Mutational analysis of an antibody Fv modelled against an HPr domain

The starting design was an antibody Fv modelled with loops from both its heavy and light chains resting against an HPr domain-containing protein from Eubacteriales. All structures were computed, and each binding change reflects a prediction about the interface, not a measurement.

Target sequence: MSSFSIQLGSVNDVKEFVEAASRLPCDVDVLKGRYVVDGKSIMGMFSINLAGPITVHVQGTEADTAALKERAARFLVEHRS

Starting design: VH: QVQLQESGPGLVKPSETLSLTCTVSGFTSEKVQMHWVRQAPGKGLEWLGVIVGPEFIYYNTPFTSRLTISVDTSKNQFSLKLSSVTAADTAVYYCARAEIGVLEHWGQGTLVTVSS VL: EIVLTQSPDFQSVTPKEKVTITCRASQSVRRGLHWYQQKPDQSPKLLIKHASTLDSGIPSRFSGSGSGTDFTLTINSLEAEDAATYYCQQNKGDHLTFGQGTKLEIK

The two are predicted to dock like this:
């Protein structure tokens, strides 16, 4: 289980991220502040404020995390201080 | 504070289209999900679908061919149309505002009867 | 589709007793399970969200527990005003479903 940060700037970015997350065999959580939503759900993703970085939490192996990071590479943001 | 009010005709003839609106007040957030739920007399709750802005709309499977949900963001007005209605569509129809899939605010409901 | 099965369908209860209602999901919804109360001729009202979090203004005699597939709503020391139908609801993915309801009747 590991996590990384992303930035989604448009409706199409959200759709692409959700499609990528949905290919994983494990749960994917997206965190913003105190909110946790299903990263495989467009309805969930649109329910939170996506302005600024959000945290992706992969409830799987390091290989699962790497696979999602590769598919979502253009959304990745650097480790925050 | 959020207030939701459903409105529309109380009586619709079989084979015609049921048309409802939900007017939302006390609300300014663009990330709100609006759901439609119905309840036949004496029966349980049945989820019809959701709209999250004009860009995302998802319908419950039995209704995909007959149901249209839309929003007019300039009026904060949500609409539901259900075509080809039968007596089985007689129900109280609710709109409900959700956050993260939780239906936190419900309208008072409006009864629609499908009858000749 | 995730089917939610509530138990019991109906229960006649005495004030001040502890009441337990269960909801079983056909597949894991993790903690995405919520409870609603509906009194006669009224709209549903959110009681508990995310399995165990009471909504604002809900009396502390209500509590929720569970995760995955098995969930429980508990009313400690039932009051007459708690006579209502109770529904569970899940929100995994982009599809919502409700349980069939549990009707509580006083006496």
């Amino acid at each position: 289980m590991s996590s990384f940060s992303i930035q989604l700037g448009s409706v199409n970015d959200v759709k692409e991220f959700v499609e990528a997350a949905s290919r994983l065999p494990c749960d994917v959580d997206v965190l913003k502040g105190r909110y946790v939503v299903d990263g495989k759900s467009i309805m969930g993703m649109f329910s939170i404020n996506l302005a600024g970085p959000i945290t992706v939490h992969v409830q799987g192996t390091e290989a699962d995390t790497a696979a999602l990071k590769e598919r979502a590479a253009r959304f990745l943001v650097e480790h925050r201080s | 504070q959020v207030q939701l009010q459903e409105s529309g005709p109380g009586l619709v003839k079989p084979s015609e289209t049921l048309s409802l609106t939900c007017t939302v007040s006390g609300f300014t957030s663009e990330k709100v999900q609006m759901h439609w739920v119905r309840q036949a007399p004496g029966k349980g709750l049945e989820w019809l679908g959701v709209i999250v802005g004009p860009e995302f709309i998802y319908y419950n499977t039995p209704f995909t061919s007959r149901l249209t949900i839309s929003v007019d963001t300039s009026k904060n007005q949500f609409s539901l149309k259900l075509s080809s209605v039968t007596a089985a569509d007689t129900a109280v129809y609710y709109c409900a505002r959700a956050e993260i899939g939780v239906l936190e605010h419900w309208g008072q409901g409006t009864l629609v009867t499908v009858s000749s | 589709e995730i089917v939610l099965t509530q138990s019991p369908d109906f229960q006649s209860v005495t004030p001040k007793e502890k009441v337990t209602i269960t909801c079983r999901a056909s597949q894991s919804v993790r903690r995405g399970l919520h409870w609603y109360q509906q009194k006669p001729d009224q709209s549903p009202k959110l009681l508990i969200k995310h399995a165990s979090t009471l909504d604002s203004g809900i009396p502390s005699r209500f509590s929720g527990s569970g995760s995955g597939t098995d969930f429980t709503l508990t009313i400690n020391s039932l009051e007459a005003e708690d006579a209502a139908t109770y529904y569970c609801q899940q929100n995994k993915g982009d599809h919502l479903t409700f349980g069939q309801g549990t009707k509580l009747e006083i006496k």

Residues are numbered sequentially along each chain, and binder residues are labelled heavy or light. The Fv covered a helical, largely hydrophobic patch around target M43, which lay against heavy Q33, V50 and F56 and light L96. Heavy F56 also met target I42 and F46, and heavy V52 met target F46. Heavy E55 rested on target V11, and heavy I100 on target Y35, V37 and S47. On the polar side, light R30 formed salt bridges with target D27 and D29, while light G93 and D94 hydrogen bonded around target S41. Each mutant was compared with the parent sequence, meaning the best design up to that point.

The mutant with heavy F56Y and light R30H was predicted to associate with the target less readily than the parent sequence, and was discarded. It could not be placed reliably, so its contacts were unknown. Histidine is shorter than arginine and mostly neutral, and may have been unable to maintain the salt bridges to target D27 and D29.

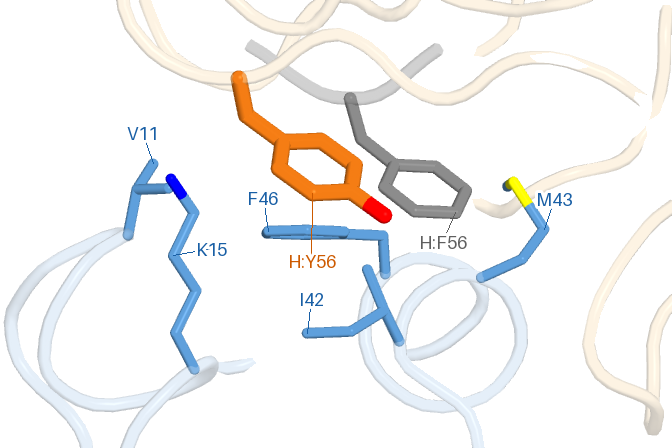
Heavy F56Y near target V11, K15, I42, M43 and F46, with the old side chain in gray, the new one in orange and target residues in blue. In every panel, a dashed line is a polar contact in that particular model; the text counts only contacts that most of the models share.

With heavy F56R, light R30D and light G93Y, affinity was expected to fall sharply, and the parent was kept. No dependable binding geometry emerged. Plausible causes were a charge introduced where phenylalanine had covered target I42, M43 and F46, and an acid facing the acidic target D27 and D29.

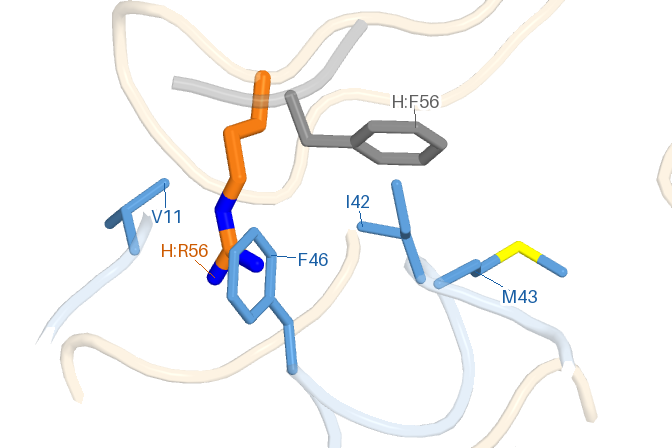
Heavy F56R near target V11, I42, M43 and F46, with the mutant superimposed on the parent's pose.

Carrying heavy F56Y, heavy G101Q and light L96W, the Fv was predicted to bind far better, and it became the parent sequence. Where glycine had made no lasting contact, heavy Q101 lay against target M43 and G44. Light W96 kept the contact with target M43, and heavy Y56 stayed on target I42 and F46. Heavy H35 and V52 also reached target M43, and light K92 paired with target D27, although heavy Q33 lost a hydrogen bond to target S47 and heavy I100 left target V37. Fuller enclosure of the methionine may explain the gain, which could not be assigned to any single mutation.

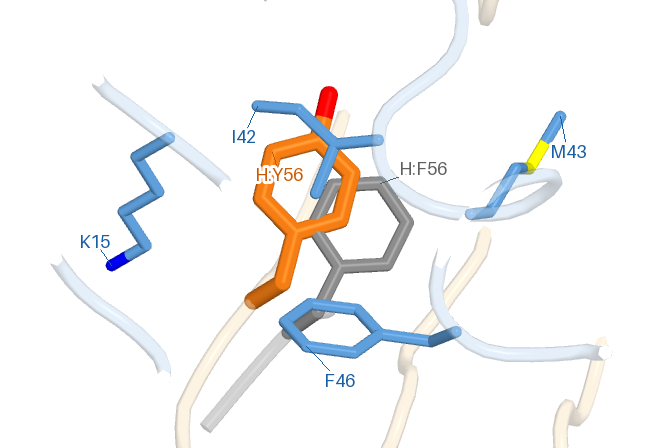
Heavy F56Y with target K15, I42, M43 and F46.

Light G93R and H95N gave a mutant modelled as associating less readily than its parent, and it was set aside. The backbone hydrogen bonds from light G93 to target D38 and S41 disappeared, and the arginine lay against the similarly charged target K40. Light position 95 made no stable contact before or after, while heavy H35 and V52 withdrew from target M43. In this combination, the loop seemed to bring like charges together without compensation.

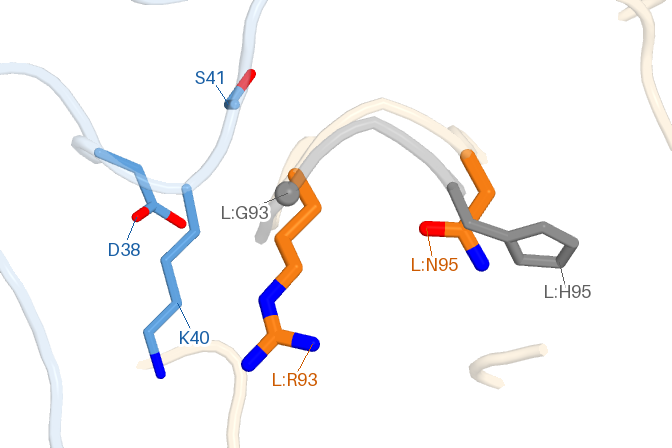
Light G93R and H95N beside target D38, K40 and S41.

After heavy Y56M, heavy Q101N and light R30E, computed affinity dropped steeply, leaving the parent in place. The complex was too uncertain for contacts to be read. Glutamate would probably repel target D27 and D29, and the heavy mutations removed the ring covering target I42 and F46 and shortened the side chain that reached target G44.

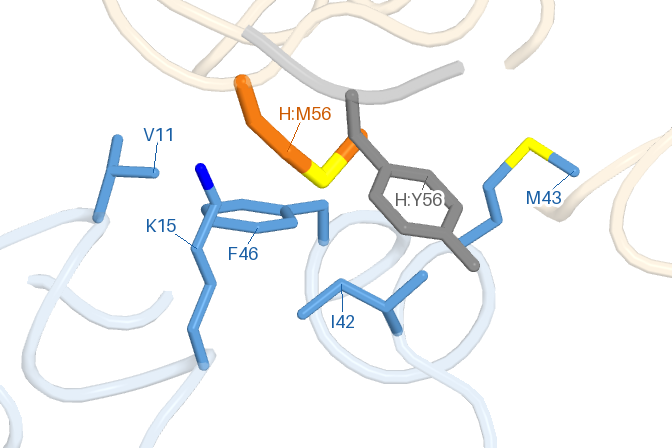
Heavy Y56M near target V11, K15, I42, M43 and F46.

Bearing heavy K31L, heavy V50W and light G93T, the Fv was predicted to bind far worse and was not retained. Heavy L31 settled on target F46, which lysine had only grazed, and heavy W50 reached target I42 as well as M43. However, light T93 lacked the glycine's backbone hydrogen bonds, heavy V52 left target M43, and heavy I100 left target S47. The added hydrophobic contact apparently did not offset these losses.

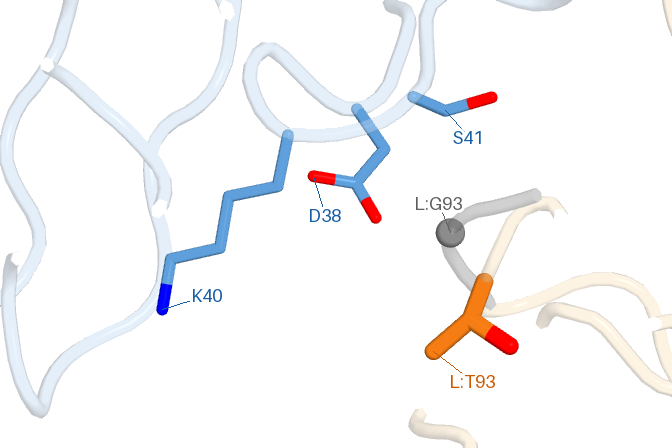
Light G93T beside target D38, K40 and S41.

The heavy V52A and A98L mutant was expected to associate much less readily, and was dropped. Its position on the target was unresolved. Alanine may have been too small to replace valine against target M43 and F46, while leucine, at a site with no regular target contact, could have disturbed the antibody's own packing.

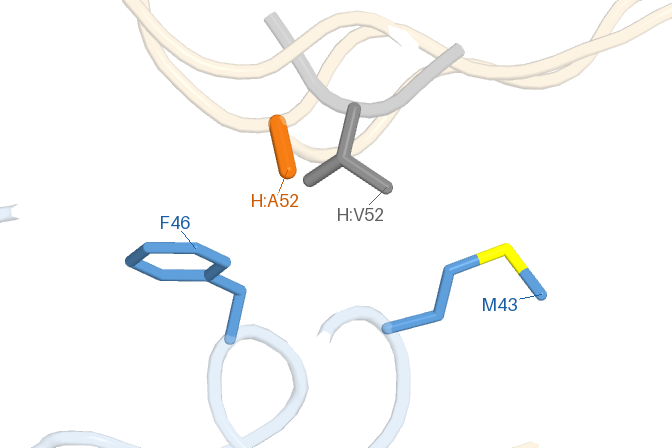
Heavy V52A with target M43 and F46.

With heavy K31W and Q101V, predicted affinity decreased greatly, and the parent stood. Heavy W31 only brushed target V11 and F46, adding little over lysine, and heavy V101 lost the glutamine's contacts with target M43 and G44. The Fv shifted, and the salt bridge from light K92 to target D27 broke. A short, branched side chain may have lacked the reach needed at heavy position 101.

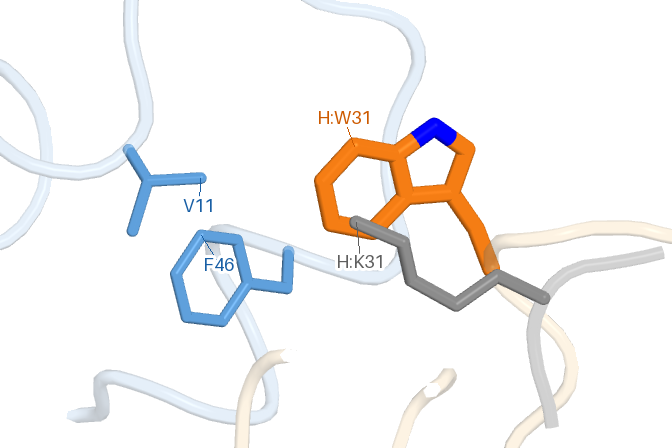
Heavy K31W near target V11 and F46.

Carrying light R30N, G93Q and D94S, the binder was modelled as binding far worse and was rejected. It found no reliable orientation. In the parent, light D94 had hydrogen bonded to target S41 and the backbone of target I42 and M43. Removing that carboxylate along with the charge of light R30 probably stripped the light chain of its main polar anchors.

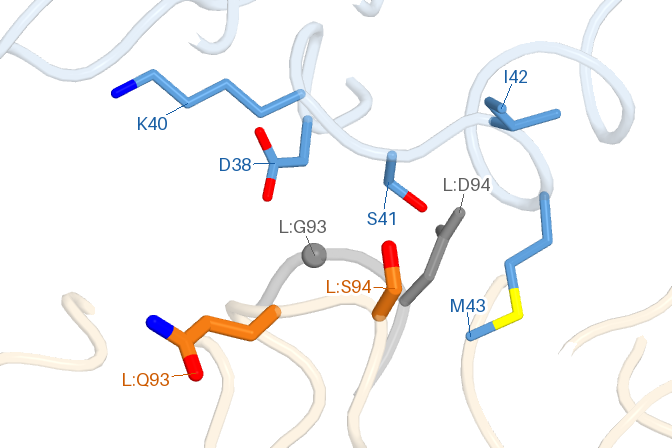
Light D94S and G93Q near target D38, K40, S41, I42 and M43, with the mutant superimposed on the parent's pose.

The mutant combining heavy E55W with light D94V was predicted to associate far less readily, and went no further. Heavy W55 kept the contact with target V11 and added target F46. Light V94 still touched target M43 but made none of the aspartate's hydrogen bonds, and light G93 lost its bond to target D38. Aspartate can accept hydrogen bonds from exposed backbone amides at the start of a helix, a likely role here that a valine side chain cannot fill.

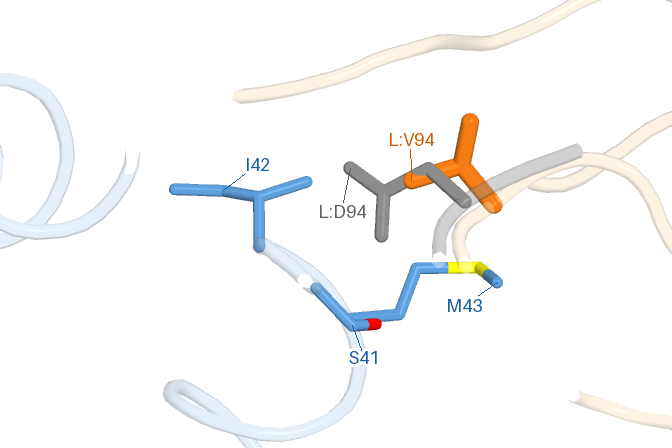
Light D94V with target S41, I42 and M43.

Upon introduction of heavy E55W and light G93R, affinity was predicted to increase, and this mutant became the parent sequence. Heavy W55 rested on target V11 as glutamate had, presumably a better match for a nonpolar residue. Light R93 preserved the backbone hydrogen bonds to target D38 and S41 and formed salt bridges with target D27 and D38, while light K92 gave up target D27. The arginine was again close to target K40, but now had acidic partners. Its different behavior alongside light H95N suggested that its value depended on the accompanying mutation.

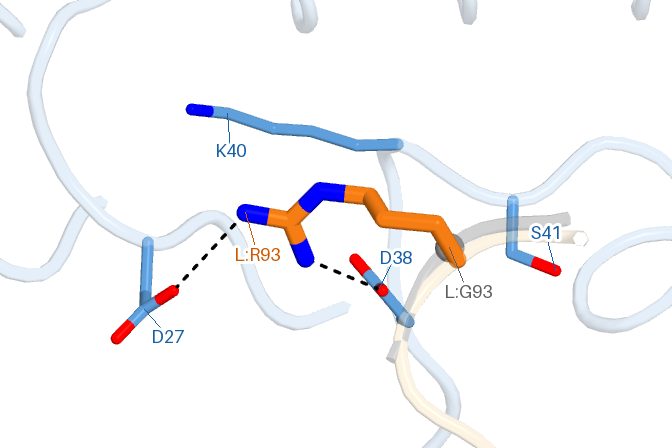
Light G93R among target D27, D38, K40 and S41.

Bearing heavy V52A and I100D, the Fv was expected to bind much worse than the new parent, and was discarded. Alanine only skimmed target M43 and no longer met target F46, while aspartate left target S47 and scarcely reached target Y35. The neighboring heavy Q101 also lost its contacts with target M43, G44 and S47. Both mutated sites appeared to benefit from more nonpolar bulk than the replacements offered.

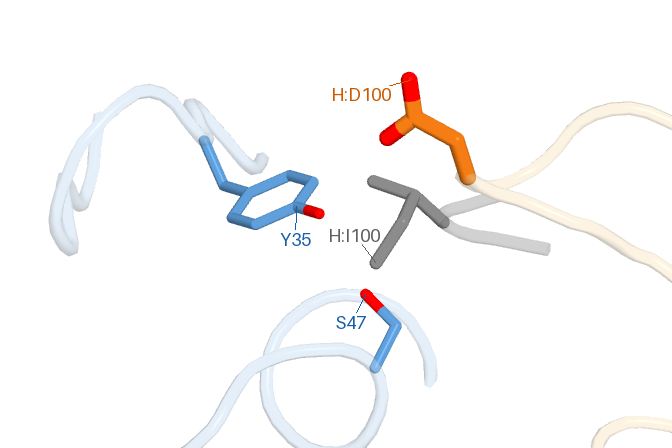
Heavy I100D near target Y35 and S47.

Heavy Q33W, heavy Y56S and light W96L produced a mutant computed to associate far less readily, so the parent was kept. No trustworthy complex was obtained. Removing aromatic rings from around target I42, M43 and F46 may have opened the hydrophobic core, and tryptophan may have fitted poorly where heavy Q33 had made only glancing contact.

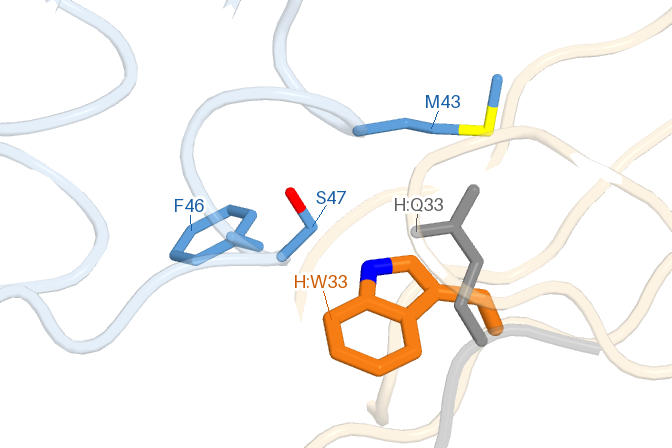
Heavy Q33W with target M43, F46 and S47.

With heavy V52A and light G32Y, modelled affinity fell markedly, and neither mutation was adopted. Unlike glycine, light Y32 engaged the target, hydrogen bonding to target D29 and the backbone of target V37 and D38. Heavy A52, however, lost hold of target M43 and F46, and heavy I100 left target S47. New polar bonds at the edge seemingly could not replace packing at the center.

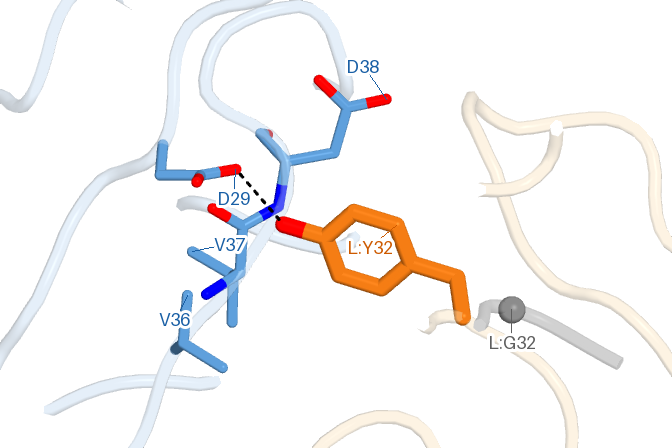
Light G32Y beside target D29, V36, V37 and D38.

Carrying heavy S29I and W55E, the binder was predicted to bind far worse and was set aside. Heavy position 29 had no persistent target contact in either form, and the restored glutamate still rested on target V11. Heavy V52 lost target M43, while heavy Q101 exchanged packing against target S47 for a hydrogen bond. The result was compatible with a preference for heavy W55, but these modest changes did not explain its size.

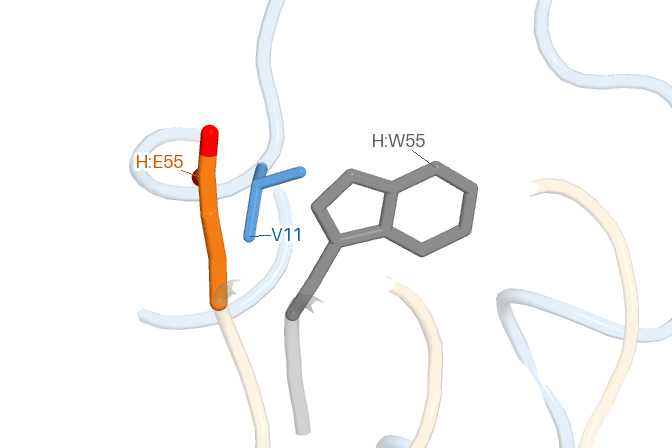
Heavy W55E next to target V11.

The heavy Q33W and Q101Y mutant was expected to associate much less readily, and was not kept. Heavy W33 pressed against target S47, which glutamine had only brushed. Heavy Y101 retained target G44 and hydrogen bonded to the backbone of target D38, but relinquished target M43 and S47. Light R93 also lost its backbone bond to target S41, suggesting that the larger rings unsettled nearby interactions.

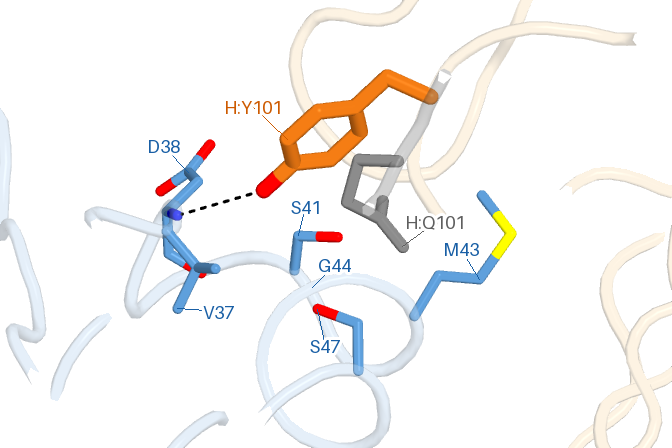
Heavy Q101Y with target V37, D38, S41, M43, G44 and S47.

After heavy G53L and Q101G, predicted affinity decreased sharply, and the parent was retained. Neither residue at heavy position 53 engaged the target consistently, and heavy G101 lost the glutamine's contacts with target M43, G44 and S47. Heavy H35 left target M43, heavy I100 left target S47, and light R93 lost its salt bridge to target D27. Glutamine may therefore have supported its surroundings, although the leucine could also have contributed.

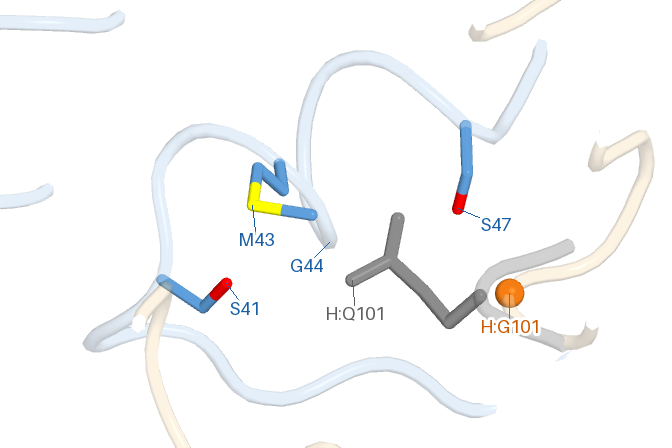
Heavy Q101G near target S41, M43, G44 and S47.

The best design overall carried heavy E55W, F56Y and G101Q with light G93R and L96W. Its interface was modelled with confidence, and it was predicted to bind far better than the starting design.

Final design: VH: QVQLQESGPGLVKPSETLSLTCTVSGFTSEKVQMHWVRQAPGKGLEWLGVIVGPWYIYYNTPFTSRLTISVDTSKNQFSLKLSSVTAADTAVYYCARAEIQVLEHWGQGTLVTVSS VL: EIVLTQSPDFQSVTPKEKVTITCRASQSVRRGLHWYQQKPDQSPKLLIKHASTLDSGIPSRFSGSGSGTDFTLTINSLEAEDAATYYCQQNKRDHWTFGQGTKLEIK

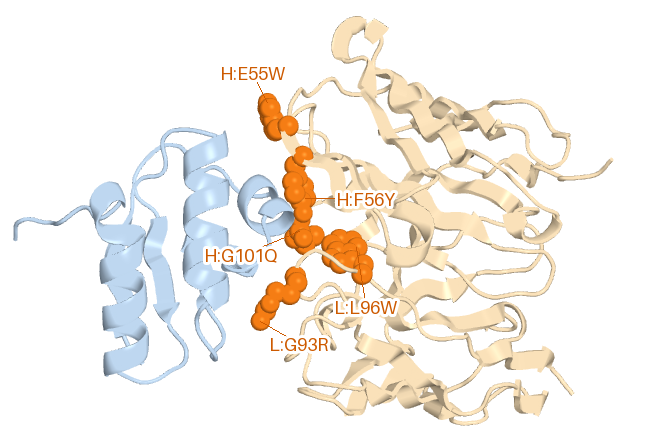
The whole final complex, with the target in pale blue, the binder in pale orange and side chains that differ from the start as orange spheres.

Taken together, the predictions favored close enclosure of target M43 and its neighbors I42 and F46. This came from heavy H35, valines at heavy positions 50 and 52, an aromatic ring at heavy position 56 and tryptophan at light position 96. Around that core, they favored glutamine at heavy position 101 to reach target M43, G44 and S47, nonpolar heavy I100 against target Y35 and S47, and heavy W55 over target V11. On the polar side, they favored light R30 facing target D27 and D29, and light D94 bonding to target S41 and the adjoining backbone. Light R93 suited the site when it kept its backbone bonds and reached target D27 and D38.

Because mutations were always combined, these individual preferences remain inferences. The predictions argued against removing the charge of light R30 or D94, shrinking heavy V52, making heavy I100 acidic, losing the ring at heavy position 56, or exchanging heavy Q101 for a shorter residue or tyrosine. They also disfavored mutants with bulky rings at heavy positions 31, 33 or 50 or light position 32, in which any new contacts came with the loss of established ones.